Client: One residue stands out on this target, the transcriptional repressor NrdR: a phenylalanine near the far end of the chain, on a helix, where several greasy side chains of our binder converge. Here are the two chains.

Target, NrdR: MRCPYCSSEDSQVKDSRPAEDGNAIRRRRICPDCGGRFTTFERVQLRELMIIKKTGRKVPFDRDKLLRSFEIALRKRPVDRDRIERAVSGIVRRLESSGETEIPSEEIGLQVLEALKSLDDVAFVRYASVYRDFSHAEDFEKVIAEISAKIARDPSE

Starting binder, a 91-residue minibinder: RTKKEYVEEVIEILKEFFKEFGEPYVYDDDGEIIIEFEVPKFNGKIKYFFSFAMEFKDEDDDDDDDIYQIGVTLEVENGKLKLYINVFQEF

The two are predicted to dock like this:
Amino acid sequence: MRCPYCSSEDSQVKDSRPAEDGNAIRRRRICPDCGGRFTTFERVQLRELMIIKKTGRKVPFDRDKLLRSFEIALRKRPVDRDRIERAVSGIVRRLESSGETEIPSEEIGLQVLEALKSLDDVAFVRYASVYRDFSHAEDFEKVIAEISAKIARDPSE
Amino acid sequence: RTKKEYVEEVIEILKEFFKEFGEPYVYDDDGEIIIEFEVPKFNGKIKYFFSFAMEFKDEDDDDDDDIYQIGVTLEVENGKLKLYINVFQEF
């Protein structure tokens, strides 16, 4: 591997260790020409995943966006961080193994929804709310009328 | 327009639709925005899940293809009507 300090191509591995819960190999390297020391990480790359946005634009898959969606949906919910990380990693593995190189953004959203269904009912409902289109004022008027009627039927003293 | 400005617009829309319940208390609870109305003389518990989705681009975000979605859910419990606002990002 080329040394980042002197560009020698003779750098040598001094040490290799598992990293990232066994998903990477961390290698410590030394350059014999300049004595520079540096670290490299080796990861399996099955396929580069591209996301097809609603606009039609294609962007690389971003694991942090996926994790953030789970964190937002699960705010104040009693779900361990380890379960969240496993759900995220499970989706990533499924996408990487699917044989598809381009994935609609909606497909990822549906997989998040399915995972939340098994993690927490409240988080599932929070996330599901963005898959219903009630952006029209008439939809809100119907919901308000229904709620007002239920409240009026409760005989309180 | 920014994410914050879109959220403020949704808050004002919801206040107007629910104005028959009076002036609400609006607060942020760990990133979830809550609009809370007093519903006098209701001692029971009603849970509704309804949704309102608004999609938008945050102009402060360097990635102009990032689309955000606002989800709204509702609960009536113990004399309070609460609207919960959560913001998600499209993948």

Consultant: That phenylalanine is the target's F140. In the starting model, the binder's L14, F17, F50 and F52 all pack on it. A second greasy patch, around the target's I72, L66 and I108, takes the binder's F88 and F91. Between and around these lie target lysines and arginines, including K53, K54, K65, K76 and R126, several of them met by binder acids. All the structures and binding outcomes we discuss are computed; none has been measured.

Client: The first step is L74K+V87D+E90T. In the binder, L74 packs on the target's I147, V87 only grazes I72, and E90 bonds to K53, K54 and S105 near the binder's end. Claim: this variant is predicted to bind better than the parent sequence. Agree or disagree?

Consultant: Disagree; it is predicted to bind far worse. The model no longer settles on one way of docking, so there are no new contacts to read. Two of the mutations put charge where a greasy side chain had been, which probably hurts, but the three can't be separated. The parent sequence stays as it was.

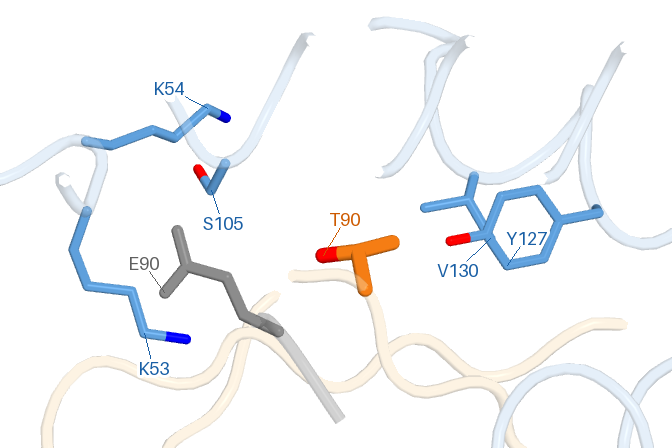
Close-up of E90T, with the old side chain gray, the new one orange and target residues K53, K54, S105, Y127 and V130 blue. Only one of the repeated predictions is pictured each time, with dashes for its possible hydrogen bonds; the description keeps to bonds found in a majority of the models.

Client: Next, A53Q+F88I. A53 sits on a strand, just brushing the target's S129 and S135. F88, on the last strand, packs on I72, A73, R126, Y127 and V130. What outcome for binding would you anticipate?

Consultant: A large predicted decline. Again the docking is too uncertain to give contacts for Q53 or I88. Isoleucine is still greasy, but it is smaller than phenylalanine and not aromatic, so it may fill that pocket less well. A53Q could share the blame. The parent sequence is unchanged.

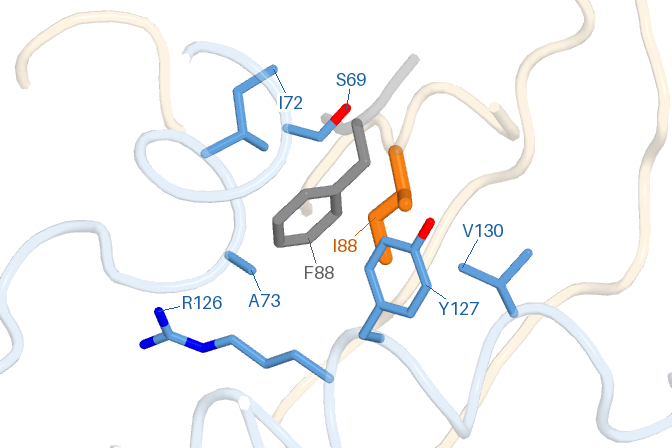
Close-up of F88I, with target residues S69, I72, A73, R126, Y127 and V130.

Client: Then F17K+L81I. F17, on the binder's first helix, packs on the target's A137, F140 and I144; L81 packs on I147. Is the variant likely to gain or lose affinity?

Consultant: Likely to gain, the model predicts. K17 now only brushes E141 and I144, while I81 still packs on I147. Nearby, the binder's F18 picks up F140 and F21 picks up I144, though Y48 lets go of E146. A lysine near the acidic E141 is a plausible benefit, but the pair was tested together. Both mutations carry forward into the parent sequence.

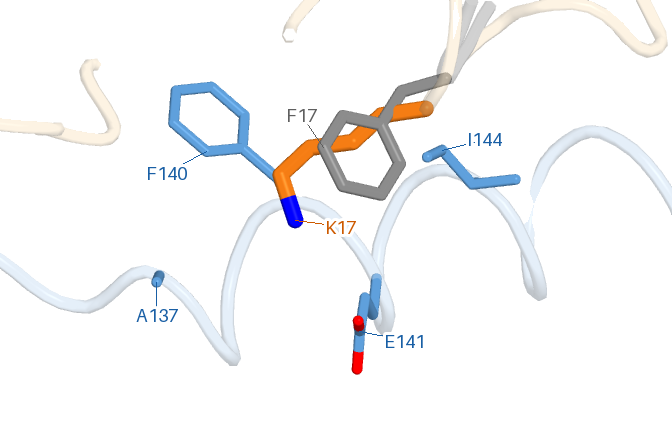
Close-up of F17K, with target residues A137, F140, E141 and I144.

Client: On that new parent, F42L+K47V. Both are loop residues: F42 packs on the target's I147 and K150, and K47 has no steady contact. Is predicted binding enhanced?

Consultant: No, it is diminished. L42 keeps I147 and trades K150 for I151, V47 still touches nothing steadily, and Y48 regains E146. The smaller, non-aromatic side chain may cover this spot less well, though K47V came along with it. The parent sequence stands.

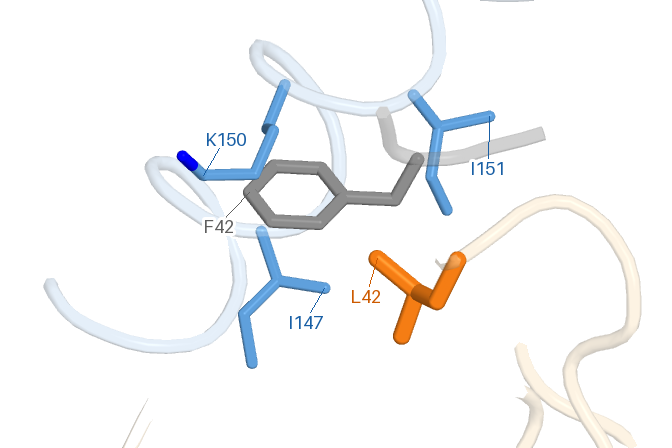
Close-up of F42L, with target residues I147, K150 and I151.

Client: Now S51P+F52Y+Q89E. S51 and F52 are neighbors on the middle strand, packing on S129 and F140 respectively; Q89, near the end of the last strand, packs on K65. Claim: the model makes this the better binder. Agree?

Consultant: Disagree; it is predicted to bind worse. P51 loses S129, while Y52 keeps F140 and E89 keeps K65. Some contacts are even gained: E90 forms a salt bridge with K54 and a backbone hydrogen bond to K65, and F91 reaches S105. D30 does lose K76. Proline has no backbone N–H to offer, which may unsettle the strand, but no single mutation can be blamed. The parent sequence is kept.

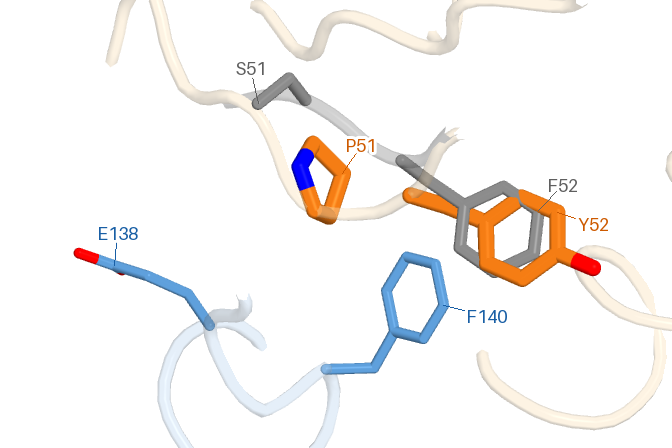
Close-up of S51P and F52Y, with the old binder laid onto the new pose and target residues E138 and F140 drawn.

Client: Next is D29Y+A53L+E90G. D29 holds the target's K76 through a salt bridge and a backbone hydrogen bond. A53 packs on V130, and E90 packs on K54 and S105, with its backbone bonded to K53. What would you anticipate?

Consultant: A large predicted decline. Y29 has no steady contact, and G90 only brushes K53 and K65. L53 does more than alanine did, adding D133 and a backbone hydrogen bond to S135, yet that doesn't rescue the design. Losing an acid opposite K76 is a likely part of the cost; the shares are unknown. The parent sequence remains.

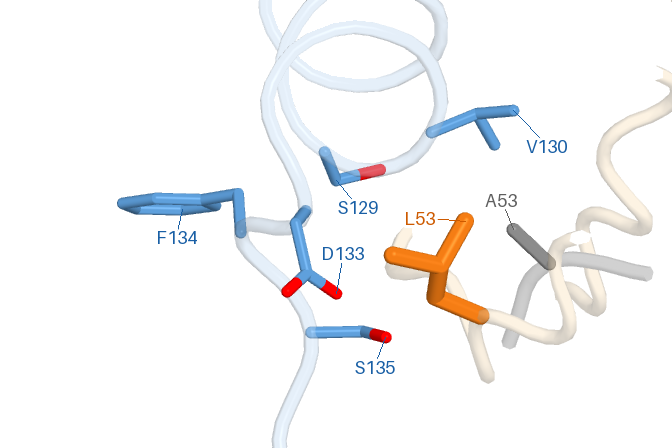
Close-up of A53L, with target residues S129, V130, D133, F134 and S135.

Client: A53N+Q89E follows. As before, A53 packs on V130 and Q89 on K65. Would you expect affinity to rise or fall?

Consultant: To fall, by prediction. That is awkward to explain, because N53 gains a hydrogen bond to R132, E89 keeps K65 and adds a salt bridge with R68, and F49 newly packs on F134. The contacts look richer and don't account for the loss. The parent sequence holds.

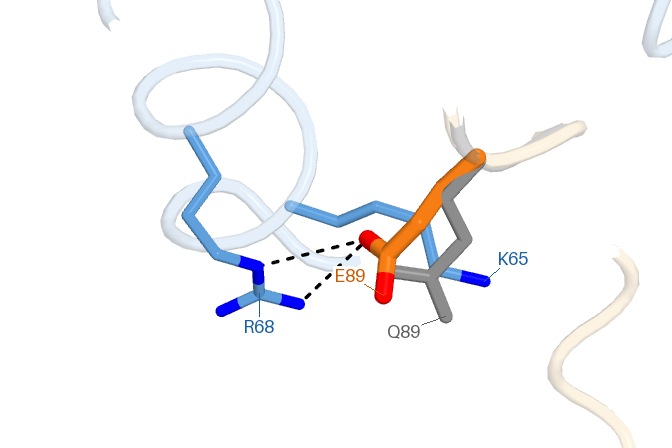
Close-up of Q89E, with target residues K65 and R68.

Client: We return to a familiar position with T73V+F88S. T73 packs on the target's V125, and F88 still sits among I72, A73, R126, Y127 and V130. Does the model see binding enhanced?

Consultant: No, it sees binding strongly diminished. The docking is once more unsettled, so neither new side chain can be placed. Serine is small and polar, a poor substitute for a large aromatic in a mostly greasy pocket, and that is the likelier culprit, though T73V isn't cleared. No change to the parent sequence.

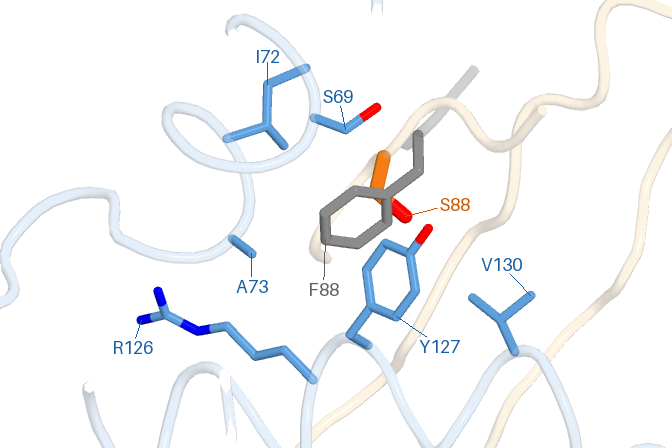
Close-up of F88S, with target residues S69, I72, A73, R126, Y127 and V130.

Client: Then K41R+D64K+F91Y. K41 grazes D154, S156 and E157. D64 forms a salt bridge with R57. F91 packs on K65, L66, S69, I108, G109 and V112, and its backbone bonds to K53 and S105. Claim: this is predicted to be the better binder. Agree?

Consultant: Disagree; the prediction is worse binding. R41 packs on I151, but K64 has no steady contact. Y91 keeps K65, L66, I108 and the backbone bond to K53, gives up S69, G109, V112 and S105, and turns to I51, F61 and D62, with a side-chain hydrogen bond to D62's backbone. Replacing an acid with a base opposite R57 probably costs something, but F91's shift may too. The parent sequence is retained.

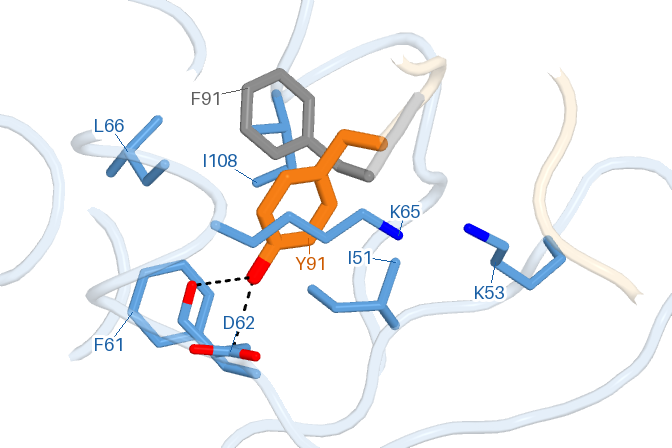
Close-up of F91Y, with target residues I51, K53, F61, D62, K65, L66 and I108.

Client: E20K+E32M+L74A is next. E20 packs on I144 and hydrogen-bonds to S148; E32 has salt bridges with K76 and R126; L74 packs on V143. What do you anticipate?

Consultant: Essentially no change in predicted binding. K20 keeps S148, M32 packs on R126, and A74 touches nothing steadily. D29's backbone bond to K76 and D30's packing there also go. Methionine's long, greasy side chain can lie along the carbon chain of an arginine, which may offset the lost charge pairing. Being no better, the variant is not carried forward.

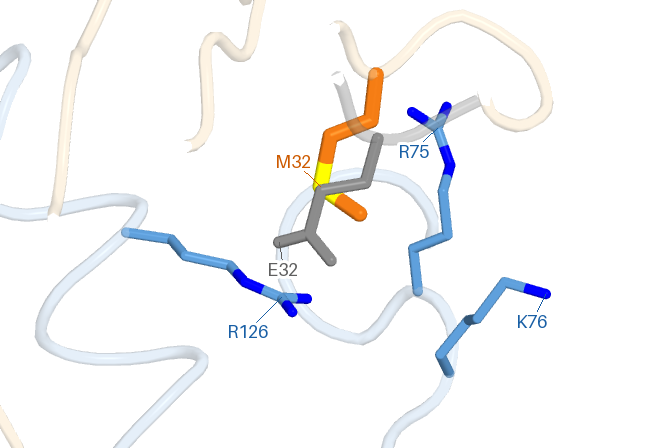
Close-up of E32M, with target residues R75, K76 and R126.

Client: E32M comes back in other company: E32M+N43K+F49A. E32 still pairs with K76 and R126, N43 has no steady contact, and F49, on the middle strand, packs on V125. Will this gain or lose affinity?

Consultant: Likely to gain, according to the model. M32 packs on R75 and R126, K43 brushes E157, and A49 packs on F140. Elsewhere K17 forms a salt bridge with E141, F50 adds S129 and F52 adds R132, while D29 loses its packing and backbone bond at K76. The smaller A49 may give its neighbors room, but the gain belongs to the trio. All three mutations join F17K+L81I in the parent sequence.

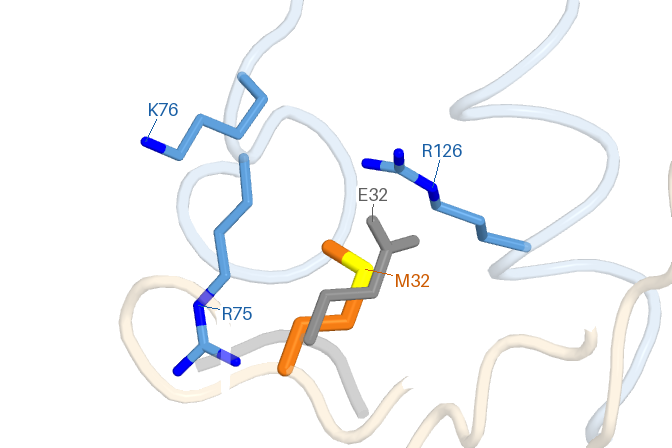
Close-up of E32M, with target residues R75, K76 and R126.

Client: On this parent, S51P+N78D. S51 now packs on F140, and N78, in a loop, has no steady contact. Is predicted binding enhanced?

Consultant: No, it is greatly diminished. P51 packs on F134, H136 and D139 instead, and D78 still touches nothing steadily. L14 gains F140, F42 gains I151 and I46 gains E146, but I46 loses V143, Y48 loses V125 and A49 loses F140. As before, proline's missing N–H may disturb the strand; N78D is a less obvious suspect. The parent sequence stays.

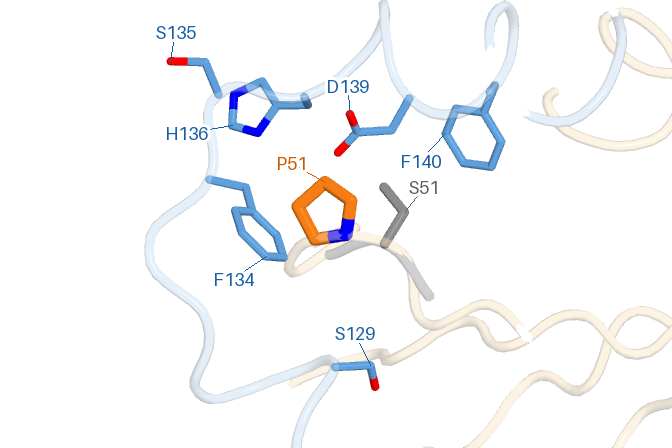
Close-up of S51P, with target residues S129, F134, S135, H136, D139 and F140.

Client: Now E55T+K57R+Q69L. E55 has a salt bridge with K54, K57 has no steady contact, and Q69 packs on V130. Claim: the model favors this variant over the parent. Agree?

Consultant: Disagree; predicted binding is far worse. T55 touches nothing steadily, nor does R57, while L69 still packs on V130. L14 gains F140, F42 gains I151 and Y48 hydrogen-bonds to E146, but I46, Y48 and A49 lose V143, V125 and F140. Threonine can't replace the charge facing K54, a plausible part of the loss. The parent sequence is unchanged.

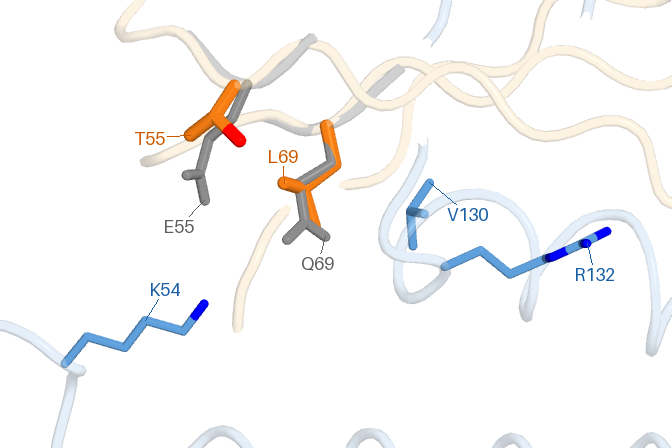
Close-up of Q69L and E55T, with target residues K54, V130 and R132.

Client: K41L+F50L+Q89K is next. K41 packs on I151 and P155, F50 on V125, A128, S129 and F134, and Q89 on K65. What would you anticipate?

Consultant: A large predicted decline. L41 keeps its contacts, but L50 swaps all of F50's for F140, and K89 only brushes S69. T73 also loses R126, F88 loses S69, and E90 loses its backbone bond to K65. Leucine covers less than phenylalanine, a reasonable partial explanation; a lysine introduced near K65 may be another. The parent sequence remains.

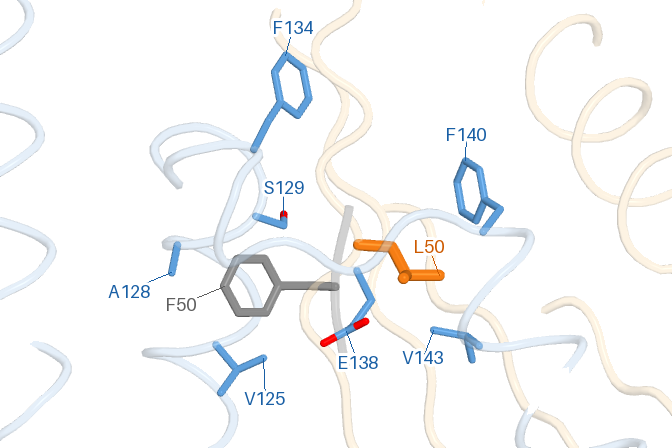
Close-up of F50L, with target residues V125, A128, S129, F134, E138, F140 and V143.

Client: Two arginines now: E55R+Q89R. E55 pairs with K54, and Q89 packs on K65. Would affinity rise or fall?

Consultant: Fall, and by a lot, the model predicts. R55 sits near K54 and R89 near K65, like charge beside like, though R89 still packs on its lysine. A49 loses F140, F50 loses A128 and F52 loses V130. Repulsion is the natural inference, without saying which arginine costs more. The parent sequence is kept.

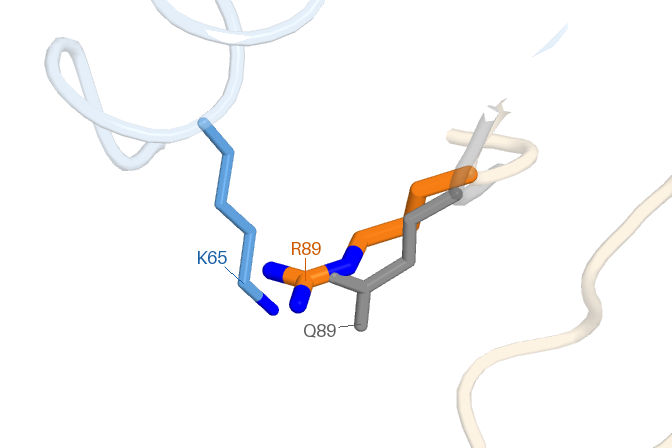
Close-up of Q89R, with target residue K65.

Client: And M32L+F42Y? M32 packs on R75 and R126, F42 on I147 and K150. Does the model see binding enhanced?

Consultant: No, diminished. L32 only brushes the two arginines. Y42 keeps both its contacts and adds a hydrogen bond to E146, and F50 gains S135. Leucine is shorter than methionine and may reach the arginines less well, but F42Y isn't cleared. The parent sequence stands.

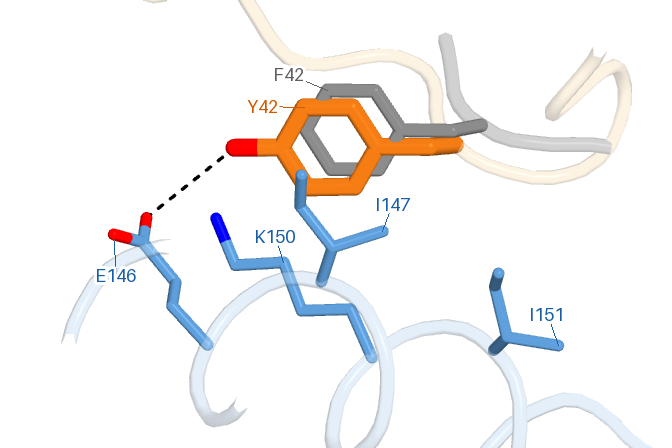
Close-up of F42Y, with target residues E146, I147, K150 and I151.

Client: So which design finishes best?

Consultant: The parent sequence as it now stands, the starting binder with F17K+E32M+N43K+F49A+L81I. It is predicted to bind far better than the start, with a confidently modelled interface.

Final binder: RTKKEYVEEVIEILKEKFKEFGEPYVYDDDGMIIIEFEVPKFKGKIKYAFSFAMEFKDEDDDDDDDIYQIGVTLEVENGKIKLYINVFQEF

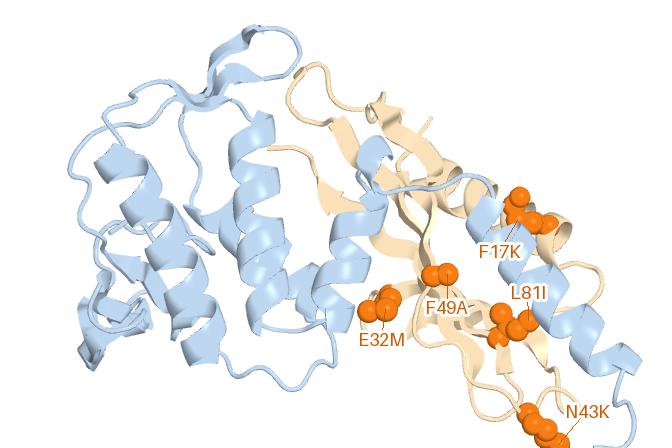
The whole final complex, target pale blue and binder pale orange, with the side chains that differ from the start as orange spheres.

Client: What, then, does this target want from a binder?

Consultant: The predictions favor large aromatics at two greasy sites. F88 fills the pocket around I72, Y127 and V130, and both smaller replacements came with heavy losses. F91 covers L66, I108 and V112. F50, against V125 and F134, also looks worth keeping, as does F42 over I147 and K150, although each was changed only alongside other residues.

Around them, the predictions favor acids facing the target's bases: D29 toward K76, E55 toward K54, D64 toward R57. E90 belongs with these, as much for its backbone bonds to K53 and K65. Position 32 is the exception: methionine along R75 and R126 did at least as well as glutamate in both its trials, while leucine appeared in a weaker design. At position 17, lysine near E141 suits the site, with L81I sharing the credit, and alanine at 49 is tolerated or better within its trio.

What to avoid is basic side chains near K54 and K65, and proline at 51, which was in a losing design both times. Leave Q89 alone: glutamate, lysine and arginine all came with losses, even where glutamate gained a salt bridge. The same caution applies to A53, where added contacts never brought a predicted gain. Here, a longer list of contacts is not by itself a sign of a better binder.